The target is sporulation protein YlmC, a PRC-barrel domain family protein from Streptomyces: METTPVGTIAVGTLVIDTAGRRIGRFEDSLGGRCFLRPLGGGREWTVDPDHVRQATEAEILAAKVAAANARSTGAVR

The starting binder is an antibody Fv: VH: QVQLVQSGAEVRKPGASVTVSCKTSGYTFTDYFTVWVRQAPGQGLEWMGVISPDDGFTYFAQKFKGRVTLTRDTSTSTVFMELSSLRSDDTAIYYCARQSRYRLGGTLILLIDFWGQGTLVTVSS VL: DIVMTQSPLSLPVTPGEAASISCRSSQSVLRGKGINFLDWYLQKPGQSPQLLIYLASNRYTGVPHRFSGSGSGTEFTLKISRVEAEDVGVYYCMQNYSPITFGQGTKVEIK

Modelled complex:
């Protein structure tokens, strides 16, 4: 399946860190590693290319909903 | 002043393990990768792997996967390299080095700029 | 892996003469904005490696101007315009476009 070659992922594409089970924005690859950024910004983290895939539409939607909910409930649960 | 100070020389028999420490100072430990490179007597440099000290992410040269473990202790700004199942051809000087990350015109740059003094590991029967 | 091949492997020089070291990569290390992920290191006798040139042509802080780097893609050259006694050691090219690999080293020595 499901390893998309890192060289085919465009910068800015939403991807899944499958080892950390975490969505991020693909920023770059260099030195054999992928550099991902949190959707809300902040410090990039590094992922083995074998643990990176494009996020599905469902995963993107879920991440957008989670971000919207955090903004609307950040001060209140 | 940036400094990486490594633990002292080690002697081991084949089949054993060894741990080399790399204590850093003069910079914010969690902002920089630490790479490990070795050099067999009279030979060239060979990259082994890298650790991100903030989250512990590690990535290794294929040759060393399964035998090398990199860990860190952020409270002491120290990285540890363990090499297991030692063979005589693992006899080498082992270096830690700092790898900076920055952007030049939007392009990611990784740069190895400061090195530890090296640790001789001798594996003999 | 990207294989880095240096030539010559041994370079005896007379002080004051120029020296030139070649490095070839098995694949391009050029990224699209004209940036070559190729660095040069010097290891003086008994010392750790030290960075000389980064991104093919940029001198690292404190490196004398007699050192210059050039090249792009797969072919790179380090030049020392006038070799001094302190320049003795082994010179390595290194790429980090992909997982790091080094050239075999070029031993520069006074003849």
């Amino acid at each position: 399946m499901e390893t998309t070659p890192v060289g085919t992922i465009a910068v800015g594409t939403l991807v899944i860190d499958t080892a950390g089970r975490r969505i991020g924005r693909f920023e770059d690859s260099l030195g054999g590693r992928c550099f991902l950024r949190p959707l809300g910004g902040g410090r990039e983290w590094t992922v083995d290319p074998d643990h990176v895939r494009q996020a599905t539409e469902a995963e993107i939607l879920a991440a957008k909903v989670a971000a919207a909910n955090a903004r609307s409930t950040g001060a209140v649960r | 002043q940036v400094q990486l100070v490594q633990s002292g020389a080690e002697v081991r028999k084949p089949g054993a393990s060894v741990t080399v420490s790399c204590k850093t100072s003069g910079y914010t430990f969690t902002d920089y990768f630490t790479v490990w490179v070795r050099q067999a007597p009279g030979q060239g440099l060979e990259w082994m792997g890298v650790i991100s000290p903030d989250d512990g992410f590690t990535y290794f040269a294929q040759k060393f996967k399964g035998r090398v473990t990199l860990t860190r202790d952020t409270s002491t700004s120290t990285v540890f390299m363990e090499l297991s199942s030692l063979r005589s051809d693992d006899t080498a000087i082992y270096y830690c080095a700092r790898q900076s990350r920055y952007r030049l015109g939007g392009t990611l740059i990784l740069l190895i700029d400061f090195w530890g003094q090296g640790t001789l590991v001798t594996v003999s029967s | 892996d990207i294989v880095m091949t240096q030539s010559p492997l041994s370079l005896p020089v007379t002080p004051g003469e120029a020296a030139s070291i070649s490095c070839r990569s098995s694949q391009s290390v050029l990224r699209g904005k004209g940036i070559n992920f190729l660095d040069w290191y010097l290891q003086k006798p008994g010392q750790s490696p030290q960075l000389l040139i980064y991104l093919a042509s940029n001198r690292y802080t404190g490196v004398p101007h007699r050192f210059s780097g050039s090249g792009s893609g797969t072919e790179f050259t380090l030049k020392i315009s006038r070799v001094e006694a302190e320049d003795v050691g082994v010179y390595y090219c290194m790429q980090n476009y992909s997982p790091i690999t080094f050239g075999q080293g070029t031993k520069v020595e006074i003849k």

The site spans target strands and loops at Glu27 to Arg37 and Arg43 to Pro49, where hydrophobic Leu30 and Phe35 lie among charged side chains. Numbering is sequential along each chain. Binder residues are marked heavy-chain or light-chain, and all others are the target's. The structures are computed, so every effect on binding is a prediction rather than a measurement.

## Trial 1

Heavy-chain Asp54 to Tyr (CDR-H2) with heavy-chain Leu108 to Met (CDR-H3) lowers predicted affinity relative to the start. The tyrosine rests against Arg43 but gives up the salt bridge to it. The methionine keeps contact with Asp28, Leu30 and Phe35 and adds a backbone hydrogen bond to Asp28, which may not offset the lost charge pair.

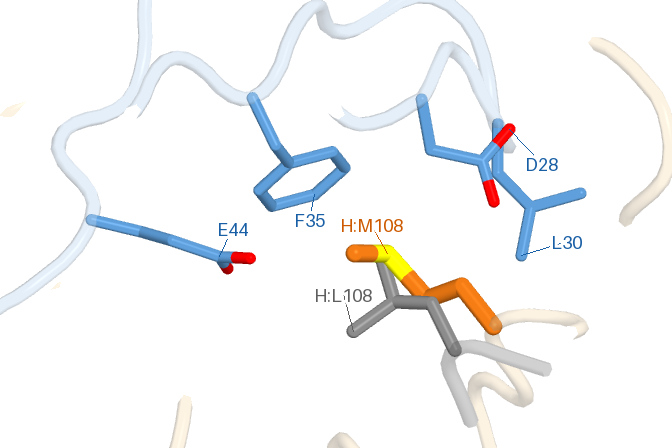
Heavy-chain Leu108 to Met near Asp28, Leu30 and Phe35, with the old side chain gray, the new one orange and target residues blue. In every panel, a dashed line is a polar contact in that particular model; the discussion ignores those that don't recur across predictions.

## Trial 2

With heavy-chain Asp54 to Glu and light-chain Phe37 to Met (CDR-L1), predicted affinity rises. The longer acid keeps the Arg43 salt bridge and also packs against that arginine. The methionine preserves contact with Leu30, which light-chain Arg31 now reaches too. Either substitution could be responsible, and both enter the running best.

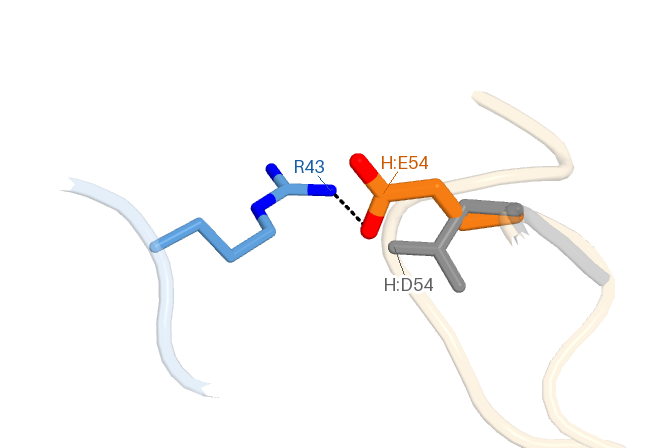
Heavy-chain Asp54 to Glu beside Arg43.

## Trial 3

Heavy-chain Leu108 to Pro and the reversal of light-chain Met37 to Phe make binding less likely, by the model. Both positions keep their partners, but light-chain Arg31 loses Leu30 and light-chain Pro99 loses Gly31, suggesting a looser light-chain fit.

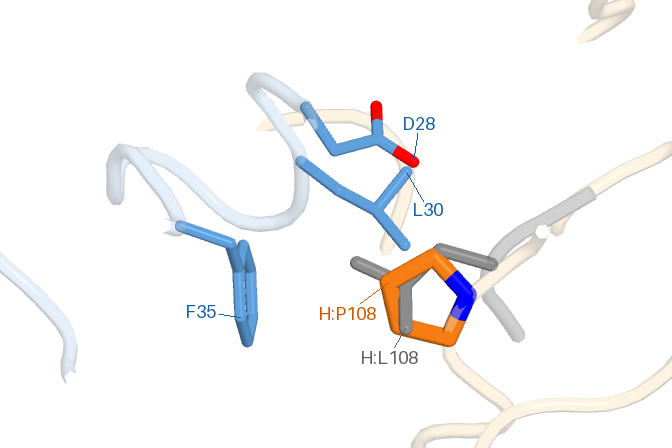
Heavy-chain Leu108 to Pro near Asp28, Leu30 and Phe35.

## Trial 4

After heavy-chain Asp55 to Leu (CDR-H2) and heavy-chain Leu108 to Asn, predicted affinity falls. The new leucine meets Trp45 more fully, while the asparagine hydrogen-bonds to Asp28 but leaves Leu30 and Phe35. Heavy-chain Tyr59 also loses its hydrogen bond to Gly32. These losses may outweigh the gains.

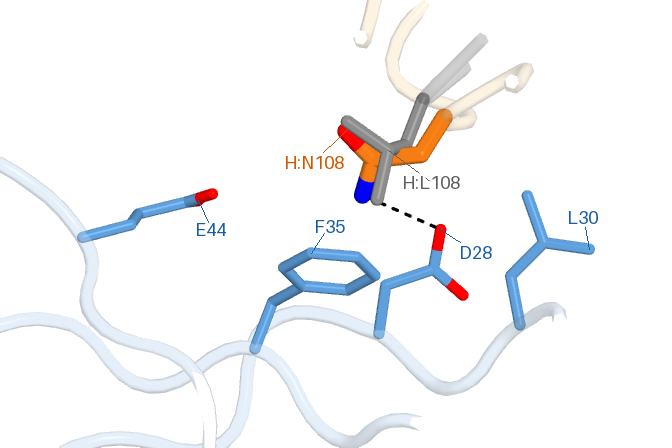
Heavy-chain Leu108 to Asn near Asp28, Leu30 and Phe35.

## Trial 5

Heavy-chain Phe57 to Tyr (CDR-H2) with light-chain Tyr97 to Phe (CDR-L3) reduces predicted affinity. The heavy-chain ring, now bearing a hydroxyl, stays on Thr46 and Val47 but loses Arg33 and Asp48. The light-chain backbone bond to Gly31 persists, so the heavy-chain change seems the likelier cause.

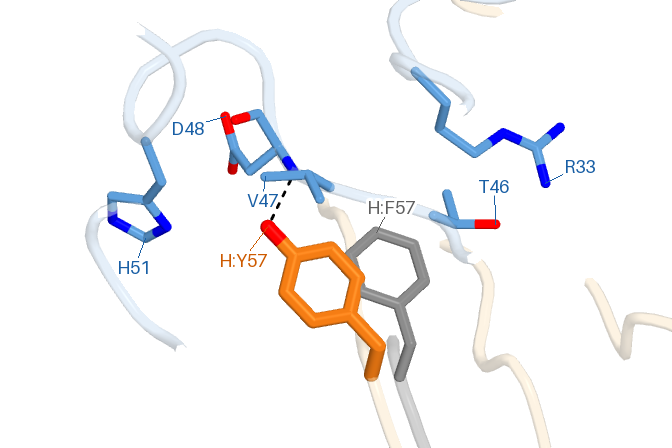
Heavy-chain Phe57 to Tyr near Arg33, Thr46, Val47 and Asp48.

## Trial 6

With heavy-chain Phe57 to Gly and heavy-chain Gln99 to Asp (CDR-H3), predicted affinity falls sharply. The aspartate turns a hydrogen bond to Arg33 into a salt bridge, but glycine forfeits all the ring's packing. The salt bridge from heavy-chain Glu54 and the hydrogen bond from heavy-chain Tyr59 also disappear, suggesting a wider disturbance of CDR-H2.

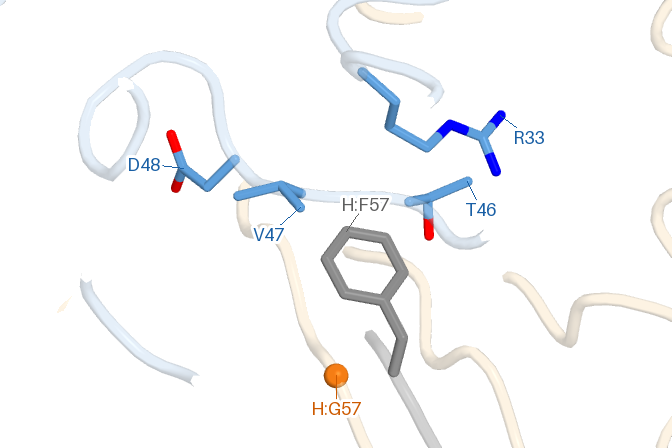
Heavy-chain Phe57 to Gly near Arg33, Thr46, Val47 and Asp48.

## Trial 7

Heavy-chain Ser52 to Asp (CDR-H2) and heavy-chain Gln99 to Glu make the design more likely to bind, by the model. The glutamate replaces the hydrogen bond to Arg33 with a salt bridge, and the aspartate grazes Arg43 and Thr46 where serine had no stable contact. Added negative charge plausibly suits these arginines, although heavy-chain Glu54 loses its bridge to Arg43. Both substitutions are carried forward.

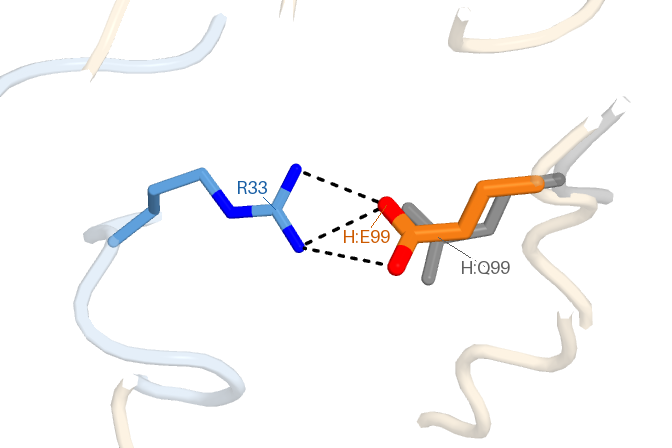
Heavy-chain Gln99 to Glu beside Arg33.

## Trial 8

Pairing heavy-chain Tyr59 to Gly (CDR-H2) with heavy-chain Leu110 to Phe (CDR-H3) lowers predicted affinity. Glycine gives up the hydrogen bond to the Gly32 backbone and packing against Gly32, Arg33 and Asp48. The phenylalanine extends beyond Leu30 to Arg33 and Phe35. This trial cannot separate lost contacts from added bulk.

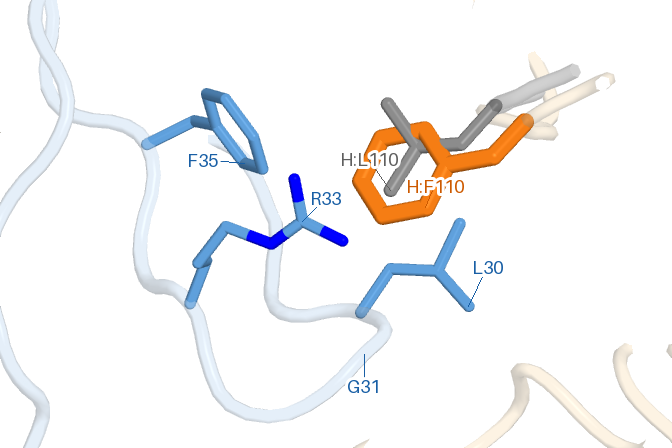
Heavy-chain Leu110 to Phe near Leu30, Arg33 and Phe35.

## Trial 9

Heavy-chain Asp31 to Met (CDR-H1) leaves predicted affinity about the same. Its salt bridge to Arg43 is lost, but heavy-chain Glu54 regains one, so the acids may stand in for each other. The running best is unchanged.

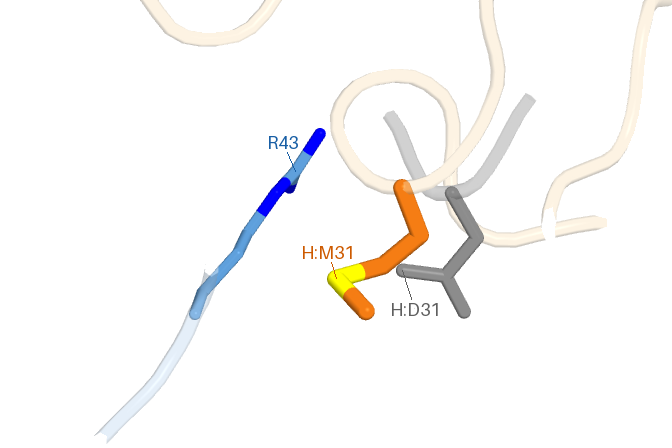
Heavy-chain Asp31 to Met beside Arg43.

## Trial 10

Heavy-chain Phe57 to Gly with heavy-chain Leu108 to Phe makes binding far less likely, by the model. The new phenylalanine trades Leu30 for Glu44 and adds a backbone hydrogen bond to Asp28. Glycine again abandons Arg33 and Thr46 to Asp48, and the parallel with trial 6 points to the missing ring.

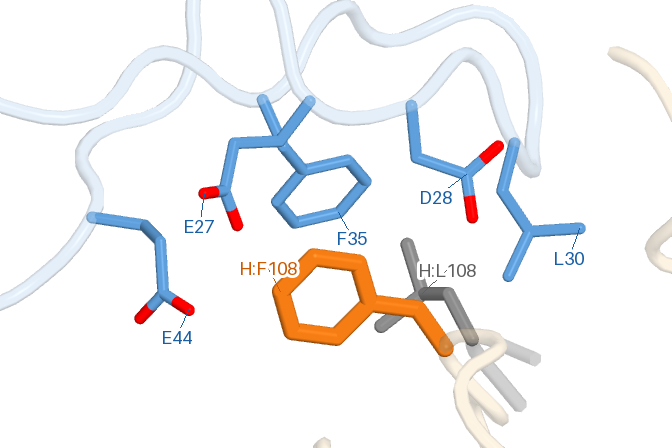
Heavy-chain Leu108 to Phe near Asp28, Leu30, Phe35 and Glu44.

## Trial 11

With light-chain Tyr97 to Trp and light-chain Ser98 to Leu, predicted affinity holds roughly level. The tryptophan keeps the backbone bond to Gly31 and reaches Leu30, while the leucine, like serine, only skims Gly31 and Gly32. Light-chain Arg31 loses its hydrogen bond to Ser29, perhaps cancelling any gain. Neither substitution is kept.

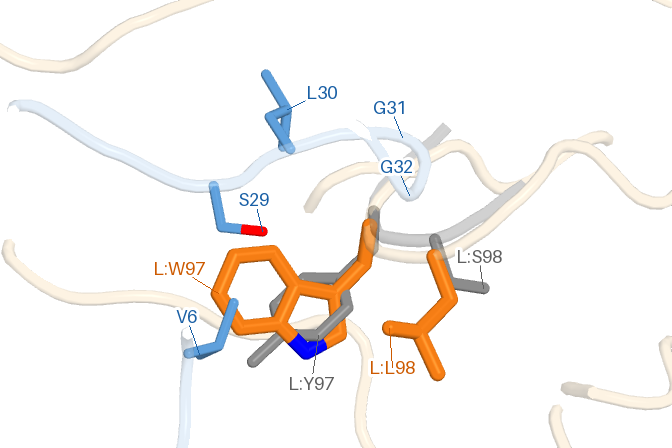
Light-chain Tyr97 to Trp and Ser98 to Leu near Leu30, Gly31 and Gly32.

## Trial 12

Heavy-chain Leu108 to Pro, now alone, raises predicted affinity and joins the running best. Proline retains only Asp28, but heavy-chain Arg101 gains a salt bridge to Asp28, packs against Phe35 and no longer sits near the like-charged Arg43. This rearrangement appears to outweigh the losses, including the bridge from heavy-chain Arg103 to Glu44. The contrast with trial 3 may reflect that trial's light-chain reversal or its different background.

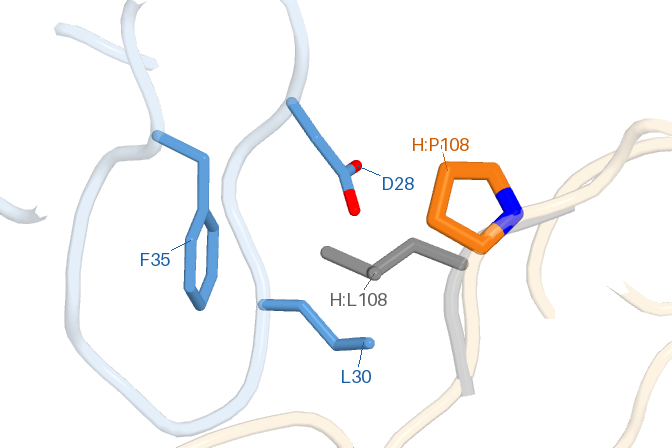
Heavy-chain Leu108 to Pro near Asp28, Leu30 and Phe35.

## Trial 13

After heavy-chain Asp31 to Asn and heavy-chain Phe57 to Leu, predicted affinity falls. The neutral amide loses the Arg43 salt bridge, and leucine merely brushes Trp45 and Thr46. Hydrophobicity alone seems unable to replace the ring's broad, flat contact.

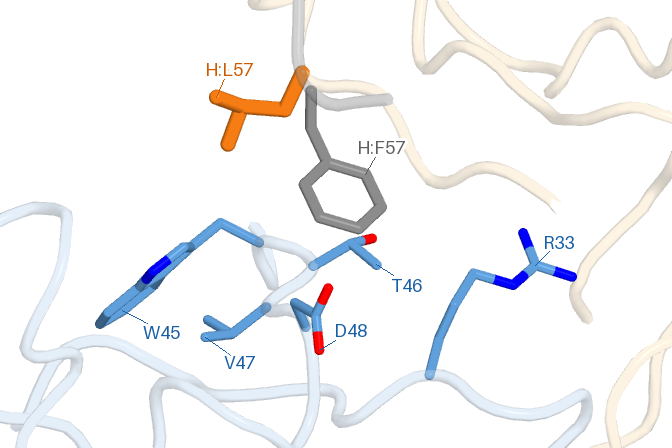
Heavy-chain Phe57 to Leu near Arg33 and Trp45 to Asp48.

## Trial 14

Heavy-chain Arg101 to Glu (CDR-H3) causes a large drop in predicted affinity. Contact with Phe35 survives, but the salt bridges to Asp28 and Glu44 vanish and the new carboxylate lies close to Glu44. This single substitution argues strongly for positive charge opposite these acids.

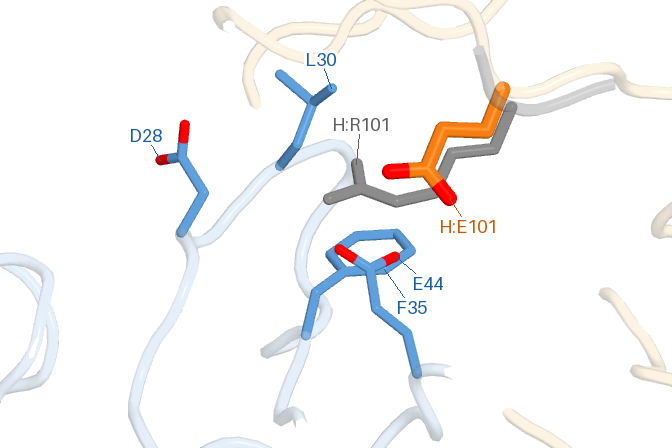
Heavy-chain Arg101 to Glu near Asp28, Phe35 and Glu44.

## Trial 15

Heavy-chain Phe33 to Ile (CDR-H1) and heavy-chain Ile109 to Thr (CDR-H3) leave the design less likely to bind, by the model. Aromatic packing against Phe35 gives way to glancing contact with Arg33 and Thr46. Heavy-chain position 109 hardly reaches Leu30 in either form, so the lost ring is the more plausible cause.

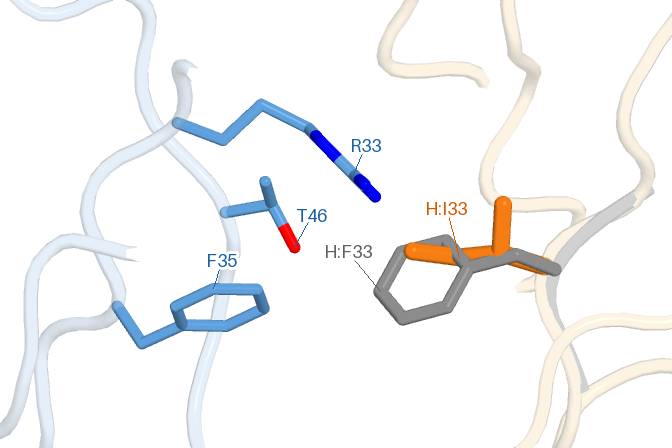
Heavy-chain Phe33 to Ile near Arg33, Phe35 and Thr46.

## Trial 16

With heavy-chain Val50 to Gln (CDR-H2) and light-chain Asn96 to Thr (CDR-L3), predicted affinity falls steeply. Local contacts do not explain this: glutamine keeps the Arg33 packing and adds a hydrogen bond, and threonine retains the backbone bond to Gly31. Heavy-chain Arg101 does lose its hold on Asp28, which may contribute.

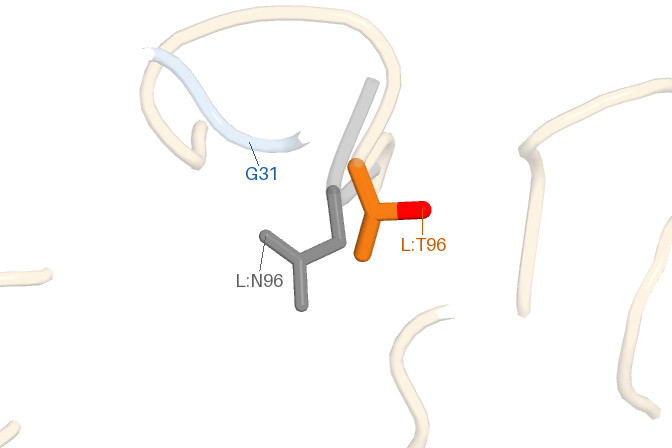
Light-chain Asn96 to Thr beside Gly31.

## Trial 17

Heavy-chain Tyr59 to Gly alone has little effect on predicted affinity and is not kept. Its contacts with Gly32, Arg33 and Asp48 disappear, while heavy-chain Phe33 picks up Thr46. The tyrosine thus looks dispensable, which casts suspicion on heavy-chain Phe110 in trial 8, although the backgrounds differ.

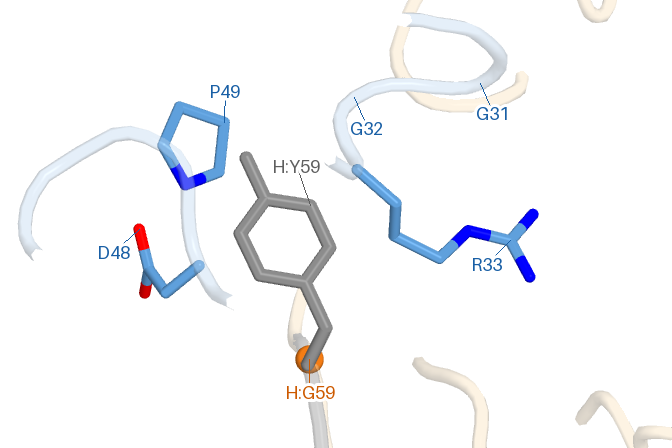
Heavy-chain Tyr59 to Gly near Gly32, Arg33 and Asp48.

## Trial 18

Heavy-chain Asp31 to Asn with light-chain Tyr97 to Leu leaves binding about as likely, by the model. A hydrogen bond replaces the salt bridge to Arg43, and leucine preserves the Gly31 bond, which uses only backbone atoms. The running best stands.

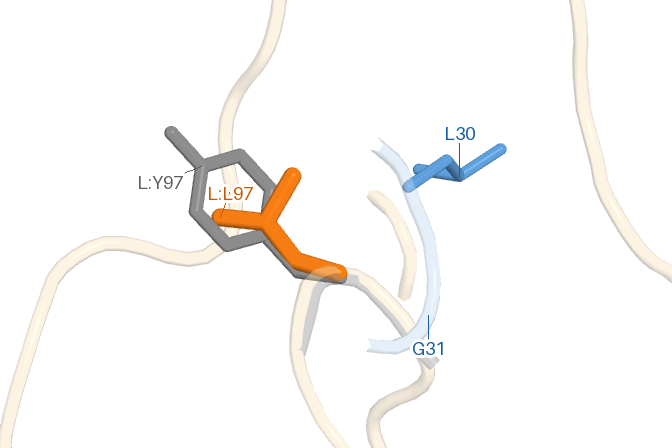
Light-chain Tyr97 to Leu near Leu30 and Gly31.

## The overall best

The best design, from trial 12, has far higher predicted affinity than the start. It carries heavy-chain Ser52 to Asp, Asp54 to Glu, Gln99 to Glu and Leu108 to Pro, together with light-chain Phe37 to Met.

Its sequence is: VH: QVQLVQSGAEVRKPGASVTVSCKTSGYTFTDYFTVWVRQAPGQGLEWMGVIDPEDGFTYFAQKFKGRVTLTRDTSTSTVFMELSSLRSDDTAIYYCARESRYRLGGTPILLIDFWGQGTLVTVSS VL: DIVMTQSPLSLPVTPGEAASISCRSSQSVLRGKGINMLDWYLQKPGQSPQLLIYLASNRYTGVPHRFSGSGSGTEFTLKISRVEAEDVGVYYCMQNYSPITFGQGTKVEIK

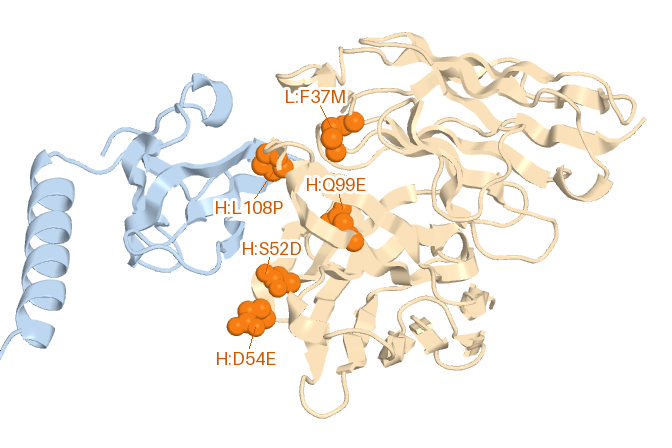
The final complex, with the target pale blue, the binder pale orange and side chains that differ from the start as orange spheres.

The predictions favor matched charges, most clearly heavy-chain Arg101 facing Asp28 and Glu44, an arrangement that heavy-chain Pro108 appears to help. They also favor acids at heavy-chain positions 52, 54 and 99 near Arg43 and Arg33, and flexible light-chain Met37 against Leu30, though these gains come from paired substitutions. Aromatic packing appears to rest on heavy-chain Phe57, against Arg33 and Thr46 to Asp48, and heavy-chain Phe33, against Phe35.

Light-chain position 97 holds Gly31 through its backbone and tolerates several side chains, and heavy-chain positions 31 and 59 also allow change. The predictions disfavor reversing the charge of heavy-chain Arg101 or replacing heavy-chain Phe57. Less certainly, they disfavor removing the heavy-chain Phe33 ring, enlarging heavy-chain Leu110, or combining heavy-chain Gln50 with light-chain Thr96.